The target is a Tyrosine specific protein phosphatases domain-containing protein from Cyanobacteriota, and the binder is an 86-residue minibinder.

Target sequence: MSWVIPGKLAVGGSPQPGDSAVLAQANIRVVLSLCANSEEPLPEDVSQSFRCLRLVLPDSHYRSEMKPSQLMAAVDMIQHSIEHHLPIYVHCLAGIERSPTVCIAYLCRYRNLELWEALNWLKQVHPLSMPTESQLRAVLALLREYPYPQDRKIKT

Starting binder sequence: MPLSPAERERRRLEEIFFANYRRERPAWLRGRRARRRASGGLREQIQALIEAWQRELRALGADPDSVGHVEANDRFVERLEALTGE

The predicted pose of the binder on its target:
Amino acid sequence: MSWVIPGKLAVGGSPQPGDSAVLAQANIRVVLSLCANSEEPLPEDVSQSFRCLRLVLPDSHYRSEMKPSQLMAAVDMIQHSIEHHLPIYVHCLAGIERSPTVCIAYLCRYRNLELWEALNWLKQVHPLSMPTESQLRAVLALLREYPYPQDRKIKT
Amino acid sequence: MPLSPAERERRRLEEIFFANYRRERPAWLRGRRARRRASGGLREQIQALIEAWQRELRALGADPDSVGHVEANDRFVERLEALTGE
């Protein structure tokens, strides 16, 4: 687990049995799984102890492209959790591609970072971060399809 | 409809970025072990930034929904940019 935004947003791979203690000590309230349950189900201690959300994103092995609407849904789940003061852990299987990509998209969309700034931040806080070019292009597509509004998102 | 001059320039910069990323990503994979050891020092810098941010929030009081807390979070993001721009 790596903090992307301290006390608010953490990133990593699939929780292992016994990780409920680590996540609880970090004050995590929400776990967002980006991998399918068939890839790796959550351990019972985690699934019983936290609010668990699942939004499956395509992995790079099947050349399925990550859609801007899928990314935006994940990014909005993160923003909603943070706005309600619920620290959130976002993970995929290995914490290398999908969960760093979602965090990069969040930083660009809601924290006004440029793509290369968000990517550089993820590499610093979570050195495992190795998004593919296709995944980073999906972030750019999200930003073009869902431009940051002039007013605050709180209205919705 | 054709892209605006500003949008055309942004897309040109994006293509330059991706050209560099294609060259650098394999180097990132090879250097990942060494950067993990060095990022222990980077993790210390990040931890210091976290602690400074938490001190700022404590100075603003206990109300996590205040405008001051929102501004402190925005400053934290700016400080992240400064750290990454070095």

Every structure and every outcome below is computed, not measured, so read each binding effect as a prediction.

The first candidate carries two changes, E14D in helix 1 and L83K in helix 3. It is a poorer predicted binder than the parent sequence, which stays as it was. E14D keeps the negative charge on a shorter side chain, while L83K swaps a greasy side chain for a positively charged one. Neither the parent nor the candidate settles into a trustworthy modelled pose, so there are no contacts to explain the result, and the two changes can't be told apart.

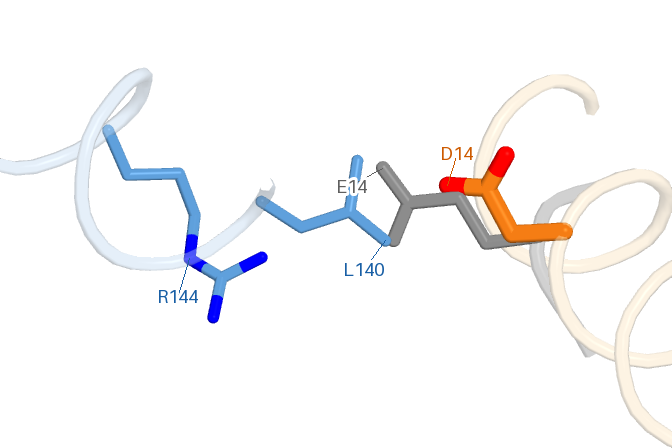
Close-up of E14D near the target's Leu140 and Arg144, with the old side chain in gray, the new one in orange and the target's residues in blue. Only one of the repeated predictions is pictured each time, with dashes for its possible hydrogen bonds; a bond that most other predictions lack is treated as absent in the text.

Next comes a single change in a loop of the binder, A62F. This is a far better predicted binder, and it becomes the parent sequence. The model now has a pose it can commit to: Phe62 rests against the target's Met1, Val22 and Ala26, and its backbone hydrogen-bonds to the target's Trp3. Alanine offers very little surface, so the likely gain is the large nonpolar ring, which suits these mostly nonpolar neighbors.

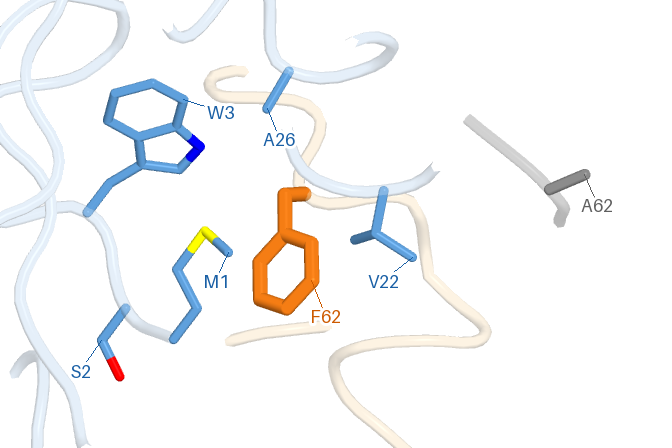
Close-up of A62F, with the old binder laid onto the new pose, beside the target's Met1, Ser2, Trp3, Val22 and Ala26.

The following candidate joins two helix 1 changes, E14M + F18P. It is a far poorer predicted binder, so the A62F design remains the parent sequence. In that parent, Glu14 forms a salt bridge with the target's Arg144 and touches Leu140, while Phe18 sits among Glu133, Leu136, Arg137 and Leu140. With both changes, the confident pose is gone. Methionine can't form the salt bridge, and proline fits badly inside a helix, so either change could plausibly do the damage; nothing here separates them.

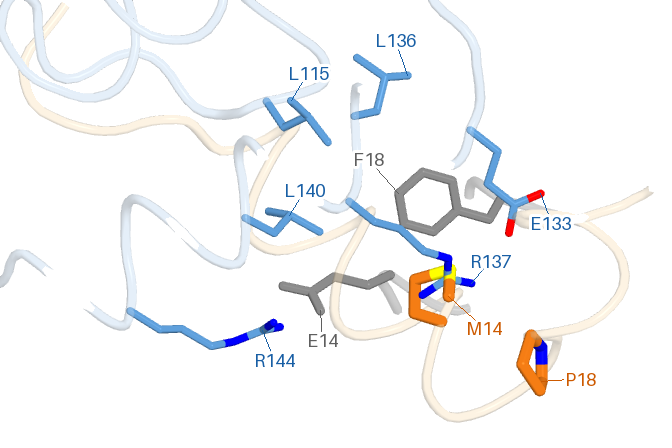
Close-up of F18P and E14M, with the variant laid onto the earlier design's pose, near the target's Leu115, Glu133, Leu136, Arg137, Leu140 and Arg144.

Now two charge reversals in helix 1, E15R + R25D. The pair makes a far poorer predicted binder, and the parent sequence is unchanged. There, Glu15 pairs with the target's Arg137. Arg25 pairs with the target's Glu97, lies against Met130 and hydrogen-bonds to that residue's backbone. The candidate has no reliable pose. A fair inference is that both swaps set like charge against like, though their shares of the loss are unknown.

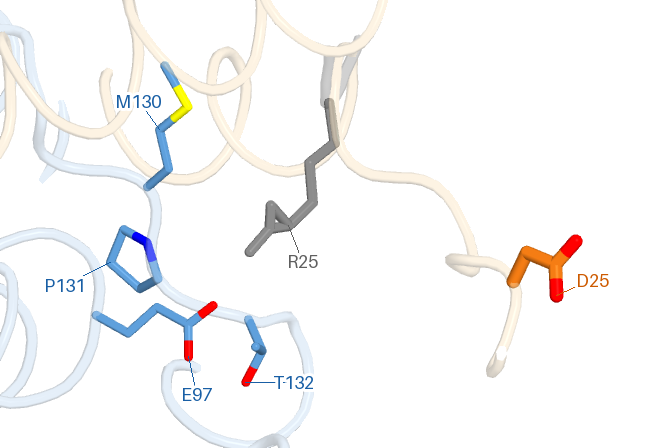
Close-up of R25D, with the variant laid onto the earlier design's pose, near the target's Glu97, Met130, Pro131 and Thr132.

N73D, in helix 3, is tried alone. It gives a far poorer predicted binder, so the parent sequence holds. The side chain of Asn73 hydrogen-bonds to the target's backbone at Gln124 and Val125, and it also touches Pro127. Aspartate is almost the same size but carries a negative charge, and the model loses its confident pose. Since size barely changes, the added charge is the likelier culprit.

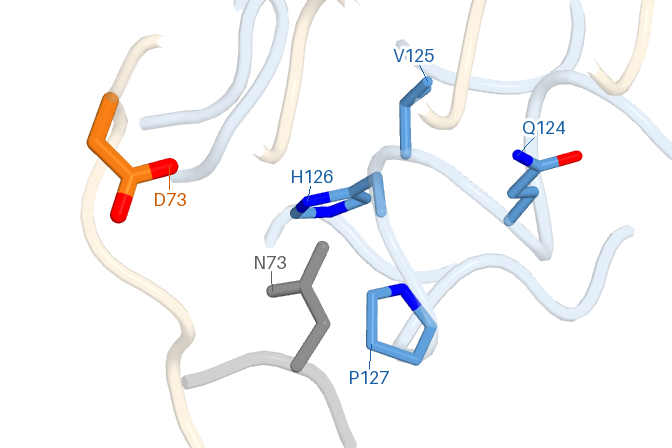
Close-up of N73D, with the variant laid onto the earlier design's pose, near the target's Gln124, Val125, His126 and Pro127.

The next candidate pairs F18V in helix 1 with F62M in the loop. It is a better predicted binder and becomes the parent sequence. Val18 keeps its contact with the target's Glu133 and Arg137 but gives up Leu136 and Leu140. Met62 keeps the contacts Phe62 had, including the backbone hydrogen bond to Trp3, and adds side-chain contact with Trp3. Elsewhere, the binder's Leu13 now meets Trp116 and Glu15 gains a salt bridge with Arg144, while Phe17 loses Leu136. Perhaps the slimmer Val18 lets helix 1 settle differently, but the pair was changed together, so neither gets the credit.

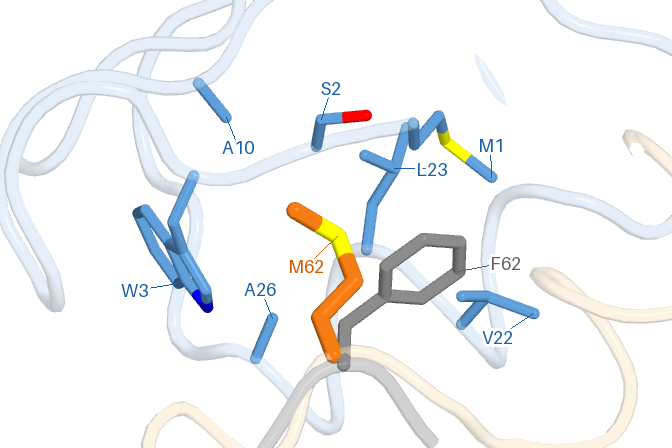
Close-up of F62M beside the target's Met1, Ser2, Trp3, Ala10, Val22, Leu23 and Ala26.

V18F then restores phenylalanine at position 18 while Met62 stays. The candidate is a far poorer predicted binder, and the Val18, Met62 design remains the parent sequence. Val18 touches the target's Glu133 and Arg137; with Phe18 the model finds no pose it trusts. Phenylalanine sat well here when residue 62 was also phenylalanine, so the ring isn't unsuitable in itself. The result seems to depend on the rest of the sequence, and the contacts don't show how.

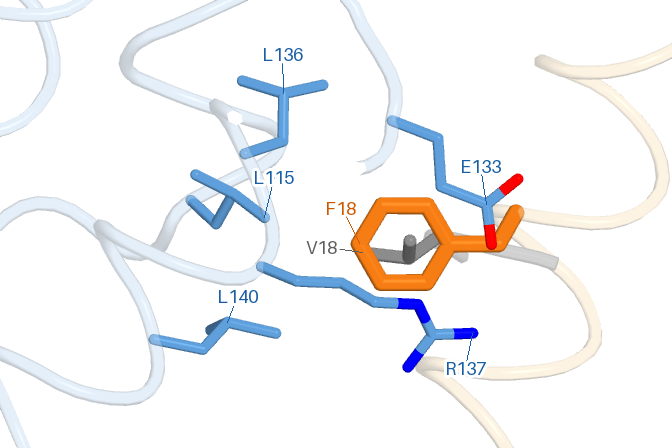
Close-up of V18F near the target's Leu115, Glu133, Leu136, Arg137 and Leu140.

M62F is the matching test at the loop position, with Val18 kept. It is a poorer predicted binder, and the parent sequence stays. Phe62 still touches the target's Met1, Trp3 and Ala26 and keeps the backbone hydrogen bond to Trp3. It swaps Val22 for Ser2 and Ala10, and the binder's Pro64 now reaches Trp3. On contacts alone this looks no worse, so they don't explain the drop.

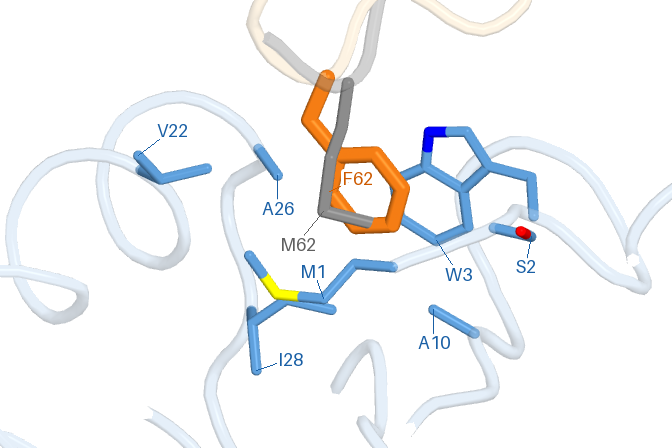
Close-up of M62F beside the target's Met1, Ser2, Trp3, Ala10, Val22, Ala26 and Ile28.

L13D is a single change in helix 1. It yields a far poorer predicted binder, leaving the parent sequence in place. Leu13 lies against the target's Trp116, a nonpolar contact with a large aromatic ring. Aspartate is charged and prefers water to such a surface, which probably explains why the confident pose disappears.

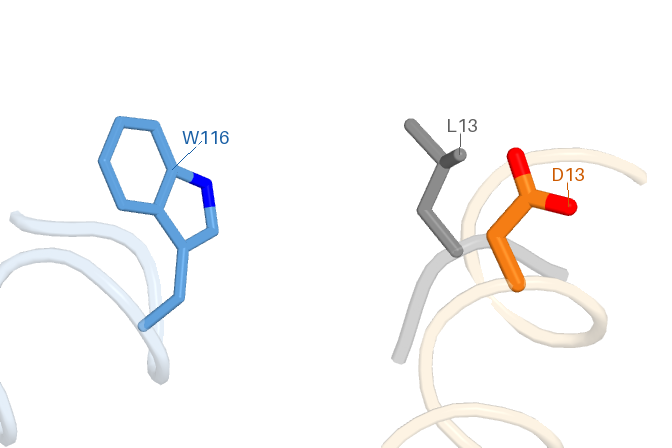
Close-up of L13D near the target's Trp116.

Two changes come together next, L29S in helix 1 and I50V in helix 2. The candidate is a far poorer predicted binder, and the parent sequence carries on. Leu29 touches the target's Met130, and Ile50 touches Leu128. Serine is small and polar, and valine is slightly smaller than isoleucine, so both changes trim nonpolar surface. The reliable pose is lost, but which change matters more is open.

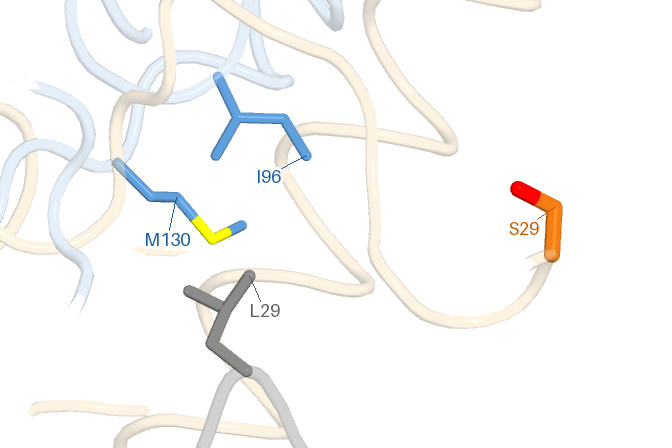
Close-up of L29S, with the variant laid onto the earlier design's pose, near the target's Ile96 and Met130.

Position 50 is then changed alone, I50L. This is a better predicted binder and becomes the parent sequence. Leucine is the same size as isoleucine but differently branched. Curiously, Leu50 makes no lasting contact with the target, whereas Ile50 touched Leu128. The pose shifts instead: Tyr21 reaches the target's Met130 and Glu24 forms a salt bridge with Lys123, while Leu29 lets go of Met130. Any benefit therefore looks indirect, and the contacts don't say how the change brings it about.

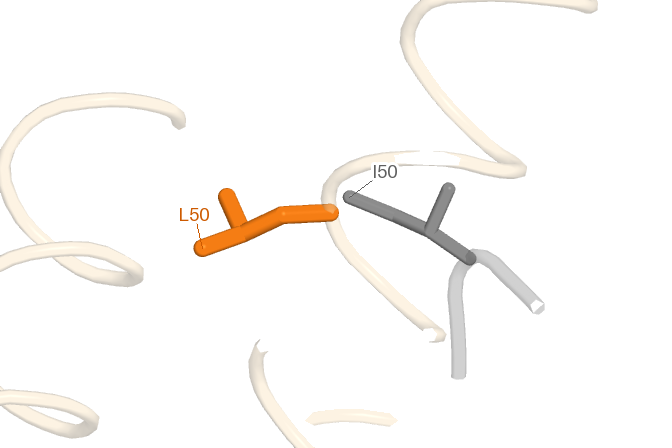
Close-up of I50L, with the old binder laid onto the new pose and no target residue close enough to be drawn.

Another helix 1 pair follows, R11I + F17L. It is a far poorer predicted binder, so the parent sequence is kept. Arg11 lies along the target's Arg144 despite their matching charges, and Phe17 sits against Leu115, Trp116 and Leu119. The candidate has no dependable pose. Leucine is nonpolar too, but it is smaller and has no aromatic ring, so it may fill that patch less well. The effect of R11I can't be judged separately.

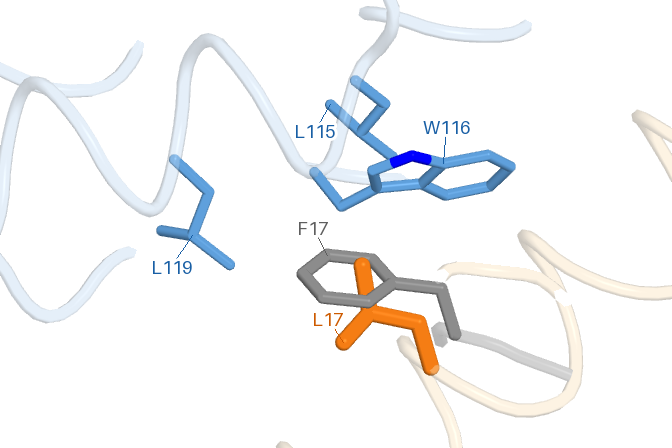
Close-up of F17L near the target's Leu115, Trp116 and Leu119.

The next candidate combines L13V in helix 1 with Q54R in helix 2. It is a far poorer predicted binder, and the parent sequence doesn't move. Val13 still touches the target's Trp116, as Leu13 did. Gln54, however, hydrogen-bonds to the target's Lys123, and Arg54 makes no steady contact. The pose shifts, and the binder's Arg58 comes away from Asn120 and Gln124. Arginine and lysine are both positive, so Arg54 is plausibly a bad neighbor for Lys123, though L13V may contribute.

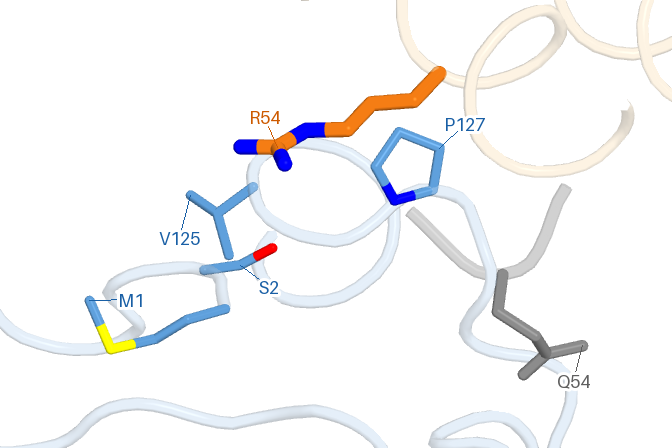
Close-up of Q54R, with the old binder laid onto the new pose, near the target's Met1, Ser2, Val125 and Pro127.

R32E reverses a charge near the end of helix 1. It is a poorer predicted binder, and the parent sequence stays. Both Arg32 and Glu32 only graze the target's Leu128, so little changes locally. Farther off, Arg10 picks up contacts with Arg152 and Ile154, while Arg58 loses Gln124. These mixed shifts don't clearly account for the result.

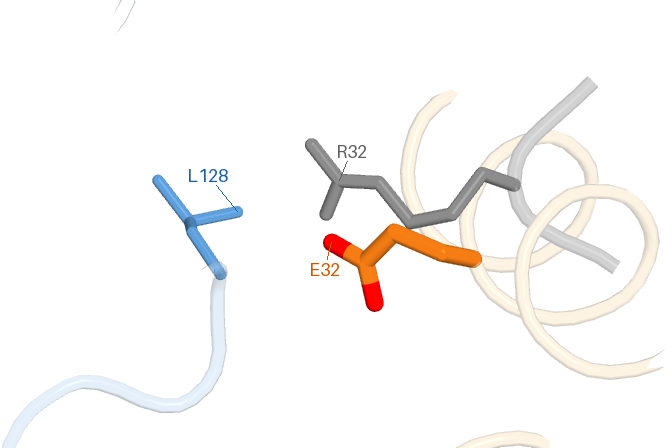
Close-up of R32E near the target's Leu128.

R58S, in helix 2, is a single change. The outcome is a far poorer predicted binder, with the parent sequence retained. Arg58 stretches along the target's Asn120 and Gln124. Serine is much shorter and probably can't cover the same surface, and the confident pose goes with it.

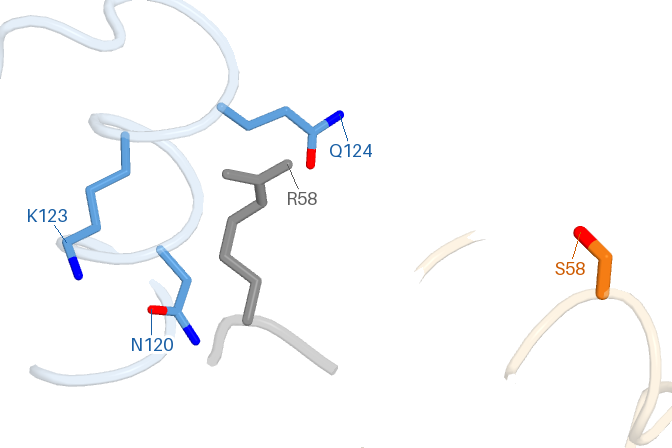
Close-up of R58S, with the variant laid onto the earlier design's pose, near the target's Asn120, Lys123 and Gln124.

The next candidate brings phenylalanine back at two positions at once, V18F + M62F, now with Leu50 in place. It is a better predicted binder and becomes the parent sequence. Val18 touches only Glu133 on the target; Phe18 reaches Glu133, Leu136, Arg137 and Leu140. Residue 62 lies against Trp116 both before and after. Phe17 also gains Leu136, and the backbone of Arg58 hydrogen-bonds to Asn120, while Leu13 leaves Trp116 and Glu14 loses its salt bridge with Arg144. The larger ring at 18 plausibly covers more nonpolar surface, but the changes act as a pair here.

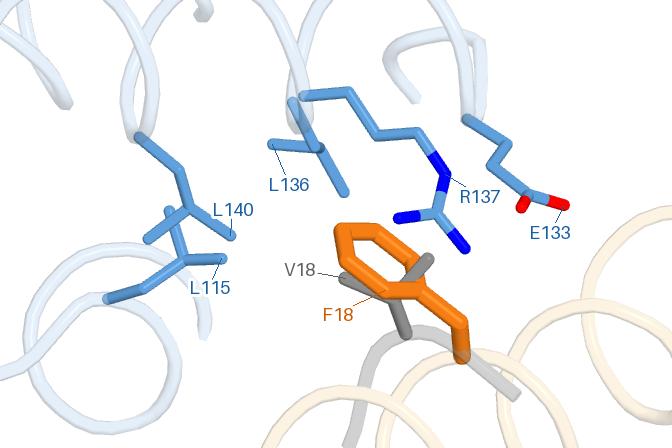
Close-up of V18F near the target's Leu115, Glu133, Leu136, Arg137 and Leu140.

That last candidate is the overall best, and a far better predicted binder than the starting design. It differs from the start at just two positions, Leu50 and Phe62, because position 18 has returned to phenylalanine.

Final binder sequence: MPLSPAERERRRLEEIFFANYRRERPAWLRGRRARRRASGGLREQIQALLEAWQRELRALGFDPDSVGHVEANDRFVERLEALTGE

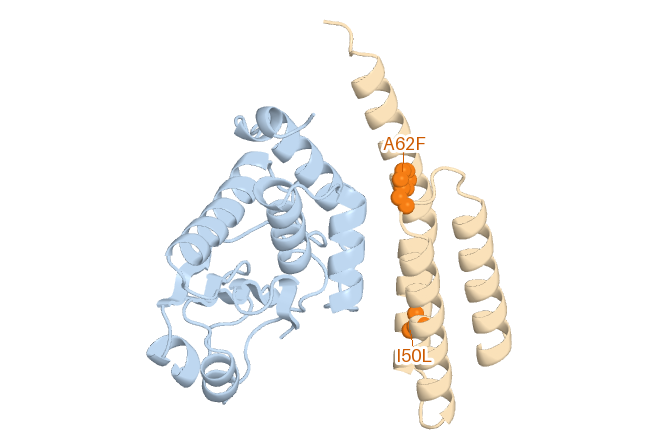
The whole final complex, with the target in pale blue, the binder in pale orange and the side chains that differ from the start as orange spheres.

So what does this target want? The predictions favor a first helix with a nonpolar, largely aromatic face. Phe17 and Phe18 cover the target's Leu115, Trp116, Leu119, Leu136 and Leu140, while Tyr21 and Trp28 reach Met130; those last two were never varied. Keep position 13 nonpolar: aspartate fares badly there, even though Leu13 no longer touches Trp116 in the final model.

Around that face, charges should complement the target: Glu15 with Arg137, Glu24 with Lys123, Arg22 with Glu133, Arg25 with Glu97. Reversing 15 and 25 together is costly in the model. On helix 2, favor a long side chain at 58, where Arg58 spans Asn120, Lys123 and Gln124, and an uncharged hydrogen-bonding one at 54, beside Lys123; the evidence at 54 is tied to L13V. Leucine is the best residue seen at 50, for reasons the contacts leave open. Asn73 is best left alone, although it has no listed contact in the final model.

Position 62 wants a large nonpolar side chain, but phenylalanine or methionine comes out ahead depending on what sits at 18 and elsewhere, so test those positions together. Avoid proline within helix 1, added charge on nonpolar contacts, and short polar replacements where a long side chain does the covering.